# Shaping a Minibinder for a DUF2505 Protein

Our target is a DUF2505 domain-containing protein from Propionibacteriaceae. The site we care about brings together helices, strands and loops, with many hydrophobic side chains and some polar ones.

Here is the target: MKLAFQQAFPATPDRVVDLLRNEEFIADVASHAGAKEHSARILADRTELDMEIPTPANVQSVIGKTVKLSLMMQFSGARSDGSIPGSVEVKVPGMPVEAAALGLLTPQDGNTVGTYDGELKVKIPLVGKRVEAQIEPFVVAAFRGIEKRAGVWLTR

And here is our starting design, a helical minibinder of 86 residues: GAFDILLIFLILVAYKNSKNPKLVAELYDALEDAKEDGVSAEEVIKAAEEAKSEPKRKGSGGKDDDDEYIASVAYKLRKLVEERRA

Backbone model:
């Protein structure tokens, strides 16, 4: 299924990228996602985040105790107009679920508008598109959650 | 909320353990019908736990045990829906 998102950040694109490469911010994001454990790797061109999120106690006998998520955010160099292209990838290890998007952080009056275009794929015959539709609201909520945390950090 | 999260994970786990798309689709349909008739997430969890504790046929193993589990969950959900419509 197609994914299209827009975010607003109260800082320049460079400051937004610096935040997305900040280990303490990444730990804050993992904590607010409910992760009991996380591993972050800040690399030259990307941030990698692996999280282990506990499932509710009442469902653990059925669906297991935790869910693992792998997130990768890649950033290119700034363009002449100050915009920063990048990409995002999310995987659920061991499951036929992945999301990927191309992103652009565009300067706007000292702030940033982030635009993302991509796809959510659930590779299950017959029901994959139905499962994609069920997952989409959680993807939207995750994008809004990260935007909110970034706003808090960028204004403190 | 809780029912939709449970549906997603039950389907993902079902496909991981059995790559029979017809059985996975039958489970999906049973879950949707149960949701439409007001079956709670707790009732779905109980059905899945009961199906997990059922004896397996002697000589069965691997995918056959997982397929029996998936079929049992779907059956139990259909029974819950039938009881609500009676």
């Amino acid at each position: 299924m197609k994914l299209a998102f827009q975010q607003a950040f109260p800082a320049t694109p460079d400051r937004v990228v610096d935040l997305l490469r900040n280990e303490e911010f990444i730990a804050d994001v993992a904590s607010h996602a409910g992760a009991k454990e996380h591993s972050a790797r800040i690399l030259a061109d990307r941030t990698e985040l692996d999280m282990e999120i506990p499932t509710p106690a009442n469902v653990q006998s059925v669906i297991g105790k935790t869910v693992k998520l792998s997130l990768m955010m890649q950033f290119s160099g700034a363009r002449s107009d100050g915009s920063i292209p990048g990409s995002v990838e999310v995987k659920v290890p061991g499951m036929p679920v992945e999301a990927a998007a191309l992103g652009l952080l565009t300067p706007q009056d000292g702030n940033t508008v982030g635009t993302y275009d991509g796809e959510l794929k659930v590779k299950i015959p017959l029901v994959g598109k139905r499962v994609e539709a069920q997952i989409e609201p959680f993807v939207v909520a995750a994008f809004r959650g990260i935007e909110k945390r970034a706003g808090v950090w960028l204004t403190r | 909320g809780a029912f939709d999260i449970l549906l997603i994970f039950l389907i993902l786990v079902a496909y991981k353990n059995s790559k029979n798309p017809k059985l996975v689709a039958e489970l999906y349909d049973a879950l949707e019908d149960a949701k439409e008739d007001g079956v709670s997430a707790e009732e779905v969890i109980k059905a899945a736990e009961e199906a997990k504790s059922e004896p397996k046929r002697k000589g069965s193993g691997g995918k056959d045990d997982d397929d029996e589990y998936i079929a049992s969950v779907a059956y139990k959900l259909r029974k819950l829906v039938e009881e609500r419509r009676a």

The binder's first helix meets target residues such as I63, P96 and F138. Its second lies along target P125 to V131, and its third along target N58 to V62. Nothing here is measured: every structure and outcome comes from a predictive model.

## Step 1: K16F+A25L

Here's what K16F+A25L does to this binder: it sharply lowers predicted affinity. Beforehand, K16 in our first helix rests on target M95, and A25 in our second rests on target L126. Afterward, the model cannot place the binder reliably, so we have no new contacts to tell us which swap hurts. We keep the starting design.

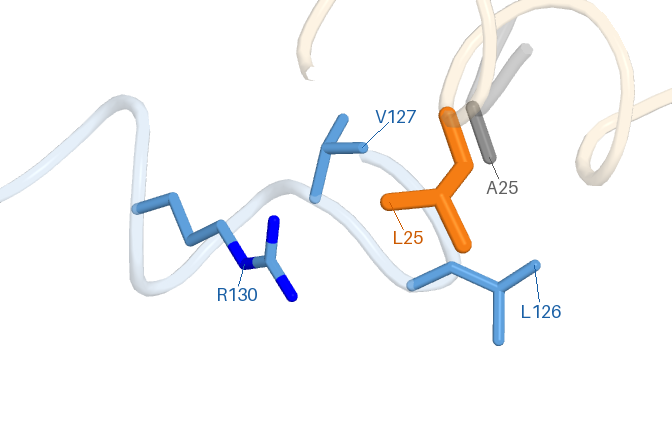
A25L beside target L126, V127 and R130, with the old side chain gray, the new one orange and target residues blue. Here and below, any dashes link polar atoms that lie close in one sampled model; a bond that most other predictions lack is treated as absent in the text.

## Step 2: Y15L+Y28W

In the Y15L+Y28W variant, predicted recognition of the target is far poorer than in the running best. Binder Y15 normally covers target P96, I124 and P125, while binder Y28 lies against target V127, R130 and V131. With both replaced, no trustworthy complex emerges. The fit of either tyrosine, or both, may matter.

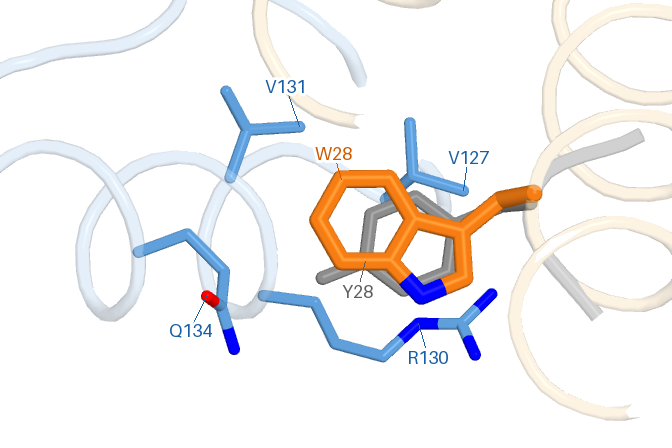
Y28W with target V127, R130, V131 and Q134.

## Step 3: V13K+K16E

If V13K+K16E is engineered into this binder, the target is predicted to find it a tighter partner. In the first helix, position 13 trades a glancing contact with target M95 for one with I63. Position 16 goes from resting on target M95 to merely brushing it and G94. Such light contacts don't explain the gain. Both swaps carry forward.

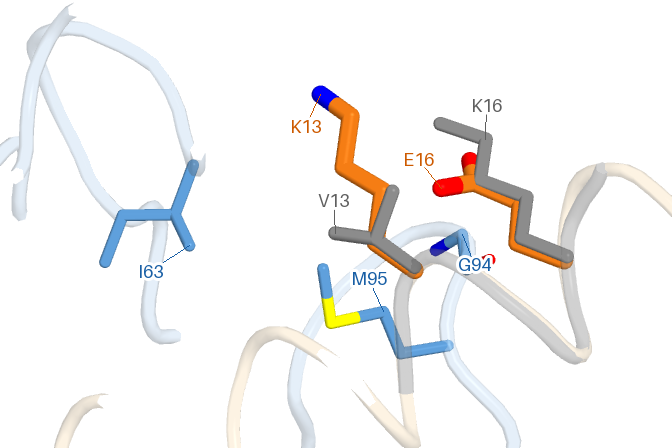
V13K and K16E near target I63, G94 and M95.

## Step 4: D66A

What is modeled in this case is D66A, and it appears to leave binding about the same. This position, in the binder's fourth helix, makes no lasting contact with the target as either residue, which probably explains why losing the charge matters little. We keep the aspartate.

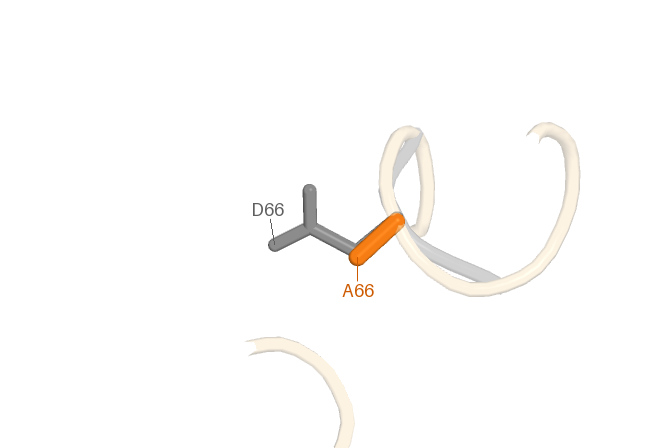
D66A, with no target residue close enough to draw.

## Step 5: L7Q+A41V

We try L7Q+A41V, and binding rises, per the model. Binder L7 only grazes target Q134, but glutamine hydrogen-bonds to it, a natural pairing of amides. Binder V41, in the third helix, just reaches target N58.

Elsewhere, our D4 also bonds to target Q134, and our E16 settles against target G94 and M95. Our P21 leaves target L126, and our Y28 loses its bond to the target's R130 backbone. The new hydrogen bonds plausibly help, though we cannot separate the swaps. Both join the running best.

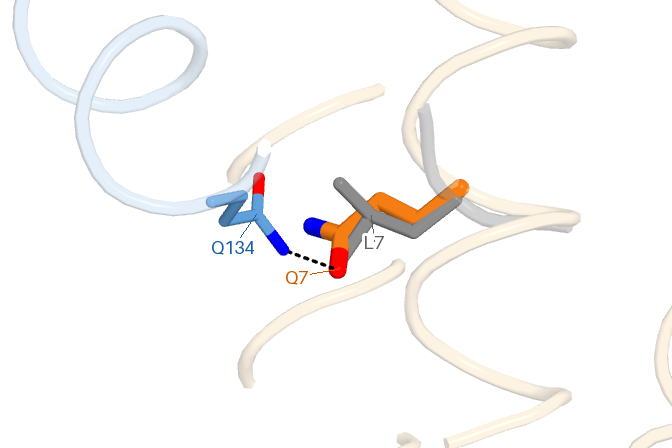
L7Q beside target Q134.

## Step 6: L10Y+Y28R

Here's what L10Y+Y28R does: it greatly lowers modeled affinity. Binder position 10 still meets target V62, but arginine at 28 gives up the tyrosine's contacts with target V127, R130, V131 and Q134, and lies against P125. The binder shifts, and its D4 and Q7 lose their bonds to target Q134. A positive charge may be unwelcome near target R130, although L10Y could contribute too.

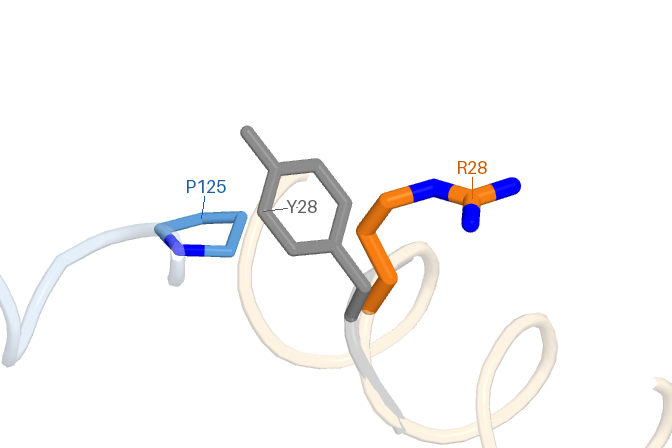
Y28R with target P125, the old binder laid onto the new pose.

## Step 7: I8L

In the I8L variant, computed recognition is far poorer than in the running best. Notice that both isomers, in the binder's first helix, touch the same target residues: Q134, I135 and F138. Farther off, our L6 gains target V62 and our E49 eases away from target S61. That hardly explains so large a loss. Perhaps this patch needs isoleucine's shape, which branches closer to the backbone.

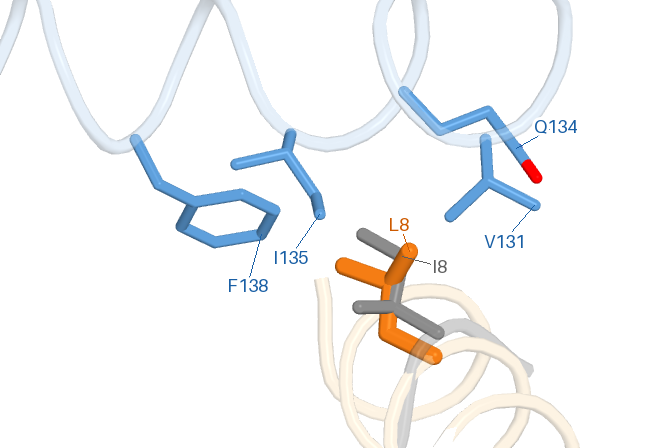
I8L among target V131, Q134, I135 and F138.

## Step 8: Y15H+E16Q

If Y15H+E16Q is built in, the target is expected to find the binder an essentially unchanged partner. Histidine keeps the tyrosine's contacts with target P96 and I124 but loses P125. Glutamine only skims target G94 and M95, where glutamate lies against both and P96. A smaller ring may be enough at binder position 15. Neither swap is kept.

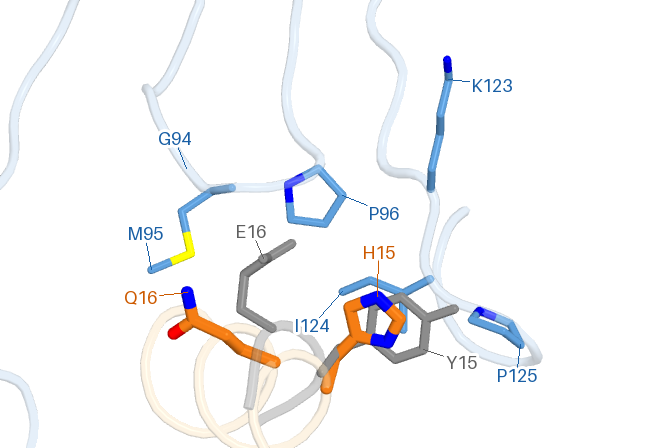
Y15H and E16Q with target G94, M95, P96, K123, I124 and P125.

## Step 9: I5R+E16Q

What is modeled here is I5R+E16Q, and it appears to impair binding. Binder position 5 still touches target F138, while binder Q16 exchanges close packing for a hydrogen bond to the target's G94 backbone. Since E16Q is tolerated alongside Y15H, suspicion falls on the arginine, which puts a charge into a hydrophobic contact. That remains an inference.

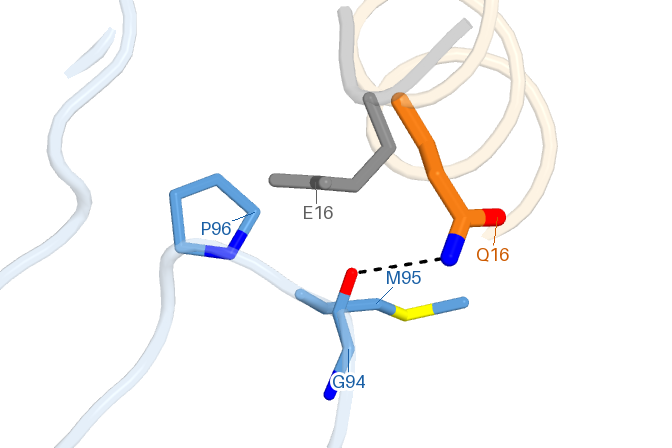
E16Q beside target G94, M95 and P96.

## Step 10: V24Q

We try V24Q, and predicted binding drops. Valine, in the binder's second helix, makes only faint contact with target I124, and glutamine finds no consistent partner on the target. As with I8L, our L6 picks up target V62 while our E49 loosens against target S61. The contacts say little, but a compact hydrophobic residue may help seat this helix.

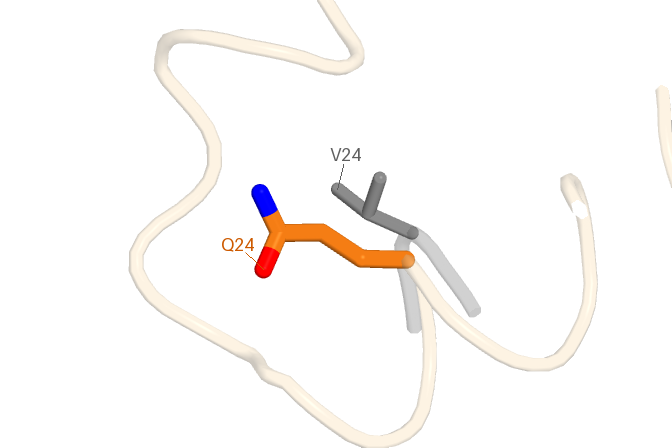
V24Q, the old binder laid onto the new pose, with no target residue near enough to draw.

## Step 11: D4Q+D29E

Here's what D4Q+D29E does: it lowers computed affinity. Binder position 29 keeps its salt bridge to target R130. At binder position 4, glutamine bonds to the backbone of target Q134, in place of aspartate's bond to that residue, and leans on target F138. Our I5 and L6 gain contacts, while our E49 loses some. Both new side chains are longer and may fit less well, but the cause is unclear.

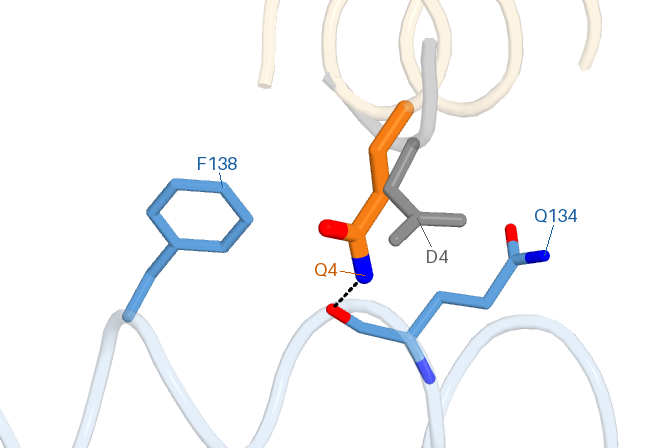
D4Q with target Q134 and F138.

## Step 12: Q7M+E49Q

In the Q7M+E49Q variant, modeled recognition is poorer than in the running best. Methionine lies against target Q134 without glutamine's hydrogen bond. Binder Q49, in the third helix, still bonds to target S61 but sits less snugly, and our E16 comes away from the target's G94 to P96 loop. This fits a preference for a polar partner at target Q134, without isolating it.

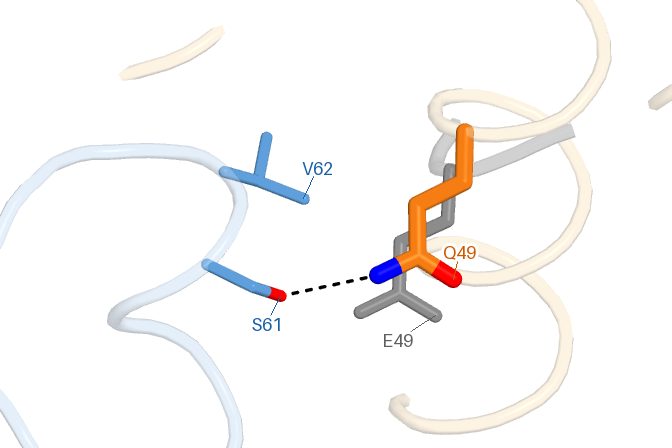
E49Q beside target S61 and V62.

## Step 13: I45V

If I45V is engineered in, the target is predicted to find the binder a tighter partner. One carbon smaller, this third-helix residue keeps target V59 and V62 and releases N58. Now look at the first helix: our I5 reaches target P56, our L6 takes over from L10 on target V62, and our K13 bonds to the target's I63 backbone. Less bulk may let that helix settle better. I45V joins the running best.

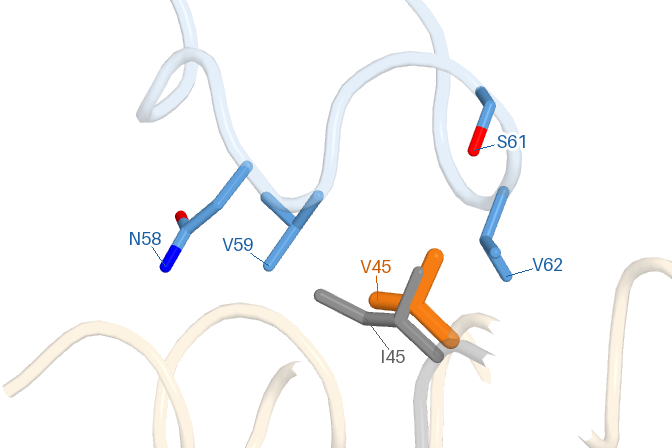
I45V with target N58, V59, S61 and V62.

## Step 14: F9L

What is modeled now is F9L, and it appears to leave binding about where it is. Phenylalanine touches target I63 and V67, whereas leucine touches target I63 and M95, and our K13 loses its backbone bond. This hydrophobic patch seems content without a ring. The running best keeps F9.

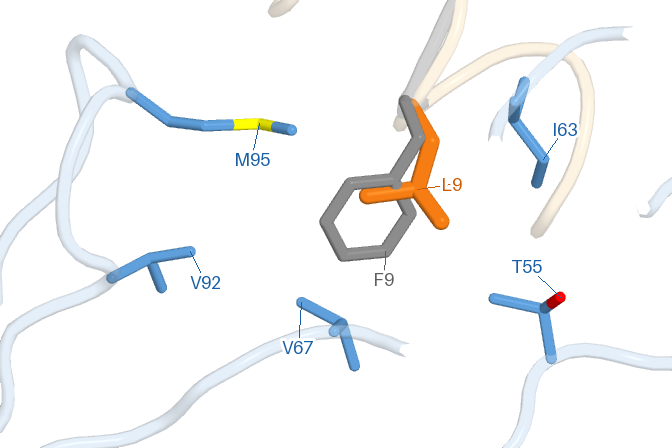
F9L among target T55, I63, V67, V92 and M95.

## Step 15: K13W+Y28Q

We try K13W+Y28Q, and binding drops steeply, per the model. Tryptophan loses the lysine's hold on target I63 and M95. Glutamine keeps target V127 and a bond to Q134, but lacks the tyrosine's contacts with target R130 and V131. Our D4 also loses its bond to target Q134, and a new salt bridge from our E32 to target R130 fails to compensate. Either swap could be costly.

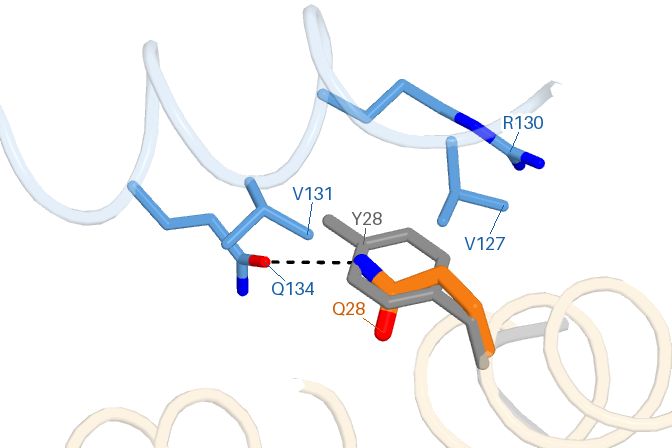
Y28Q with target V127, R130, V131 and Q134.

## Step 16: K22E+A25E

Here's what K22E+A25E does: it keeps predicted affinity roughly unchanged. In our second helix, E22 rests on target L126, which lysine only brushes. Our E25 keeps target L126, adds V127 and forms a salt bridge with R130. So more contacts need not mean a gain, perhaps because drawing charges out of water has a price. Neither swap is kept.

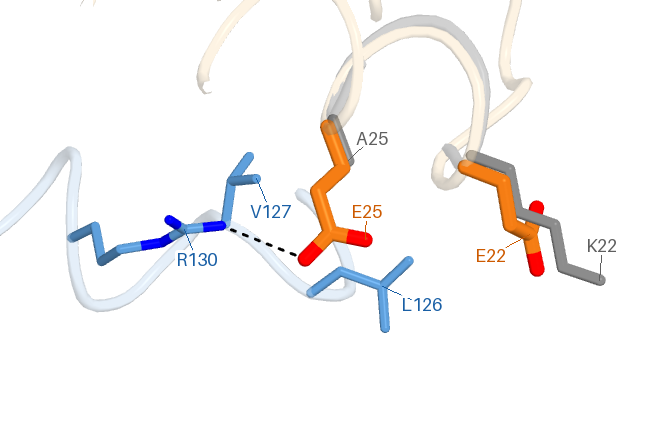
K22E and A25E beside target L126, V127 and R130.

## What this target wants

The best design overall comes from step 13. It carries L7Q+V13K+K16E+A41V+I45V and is predicted to bind far better than the start, with a confidently modeled interface.

Here is its sequence: GAFDILQIFLILKAYENSKNPKLVAELYDALEDAKEDGVSVEEVVKAAEEAKSEPKRKGSGGKDDDDEYIASVAYKLRKLVEERRA

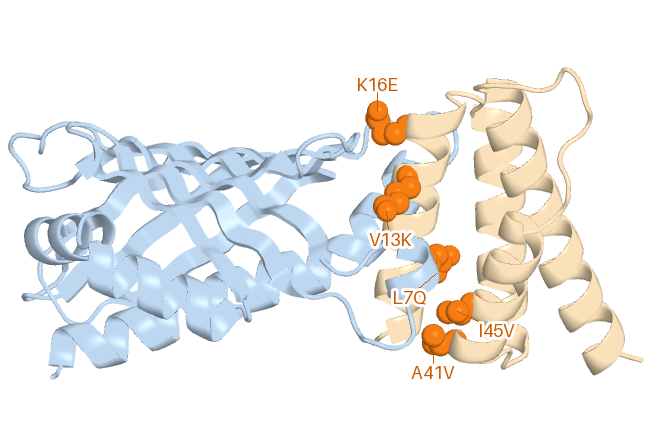
The final complex, with the target pale blue, the binder pale orange and side chains that differ from the start as orange spheres.

The predictions favor a hydrophobic face on the binder's first helix: I5 and I8 against target F138, phenylalanine or leucine at 9 against target I63, and L12 against target P96 and V97. A ring at binder position 15 suits target P96 and I124. Around that face they favor polar residues, with our D4 and Q7 bonding to target Q134, our K13 bonding to the target's I63 backbone, and our E16 along target G94 to P96.

In the second helix, they favor Y28 across target V127, R130 and V131, with our D29 paired to that arginine. In the third, they favor a compact V45 on target V59 and V62, and our E49 bonded to target S61.

As for what to avoid, the clearest predicted losses come from leucine at binder position 8 and glutamine at 24, each tested alone. Arginine at 5 is suspect, and every variant that replaces Y28 fares far worse, though always with a second swap present. On this evidence, the predictions favor leaving the binder's I8 and Y28 in place.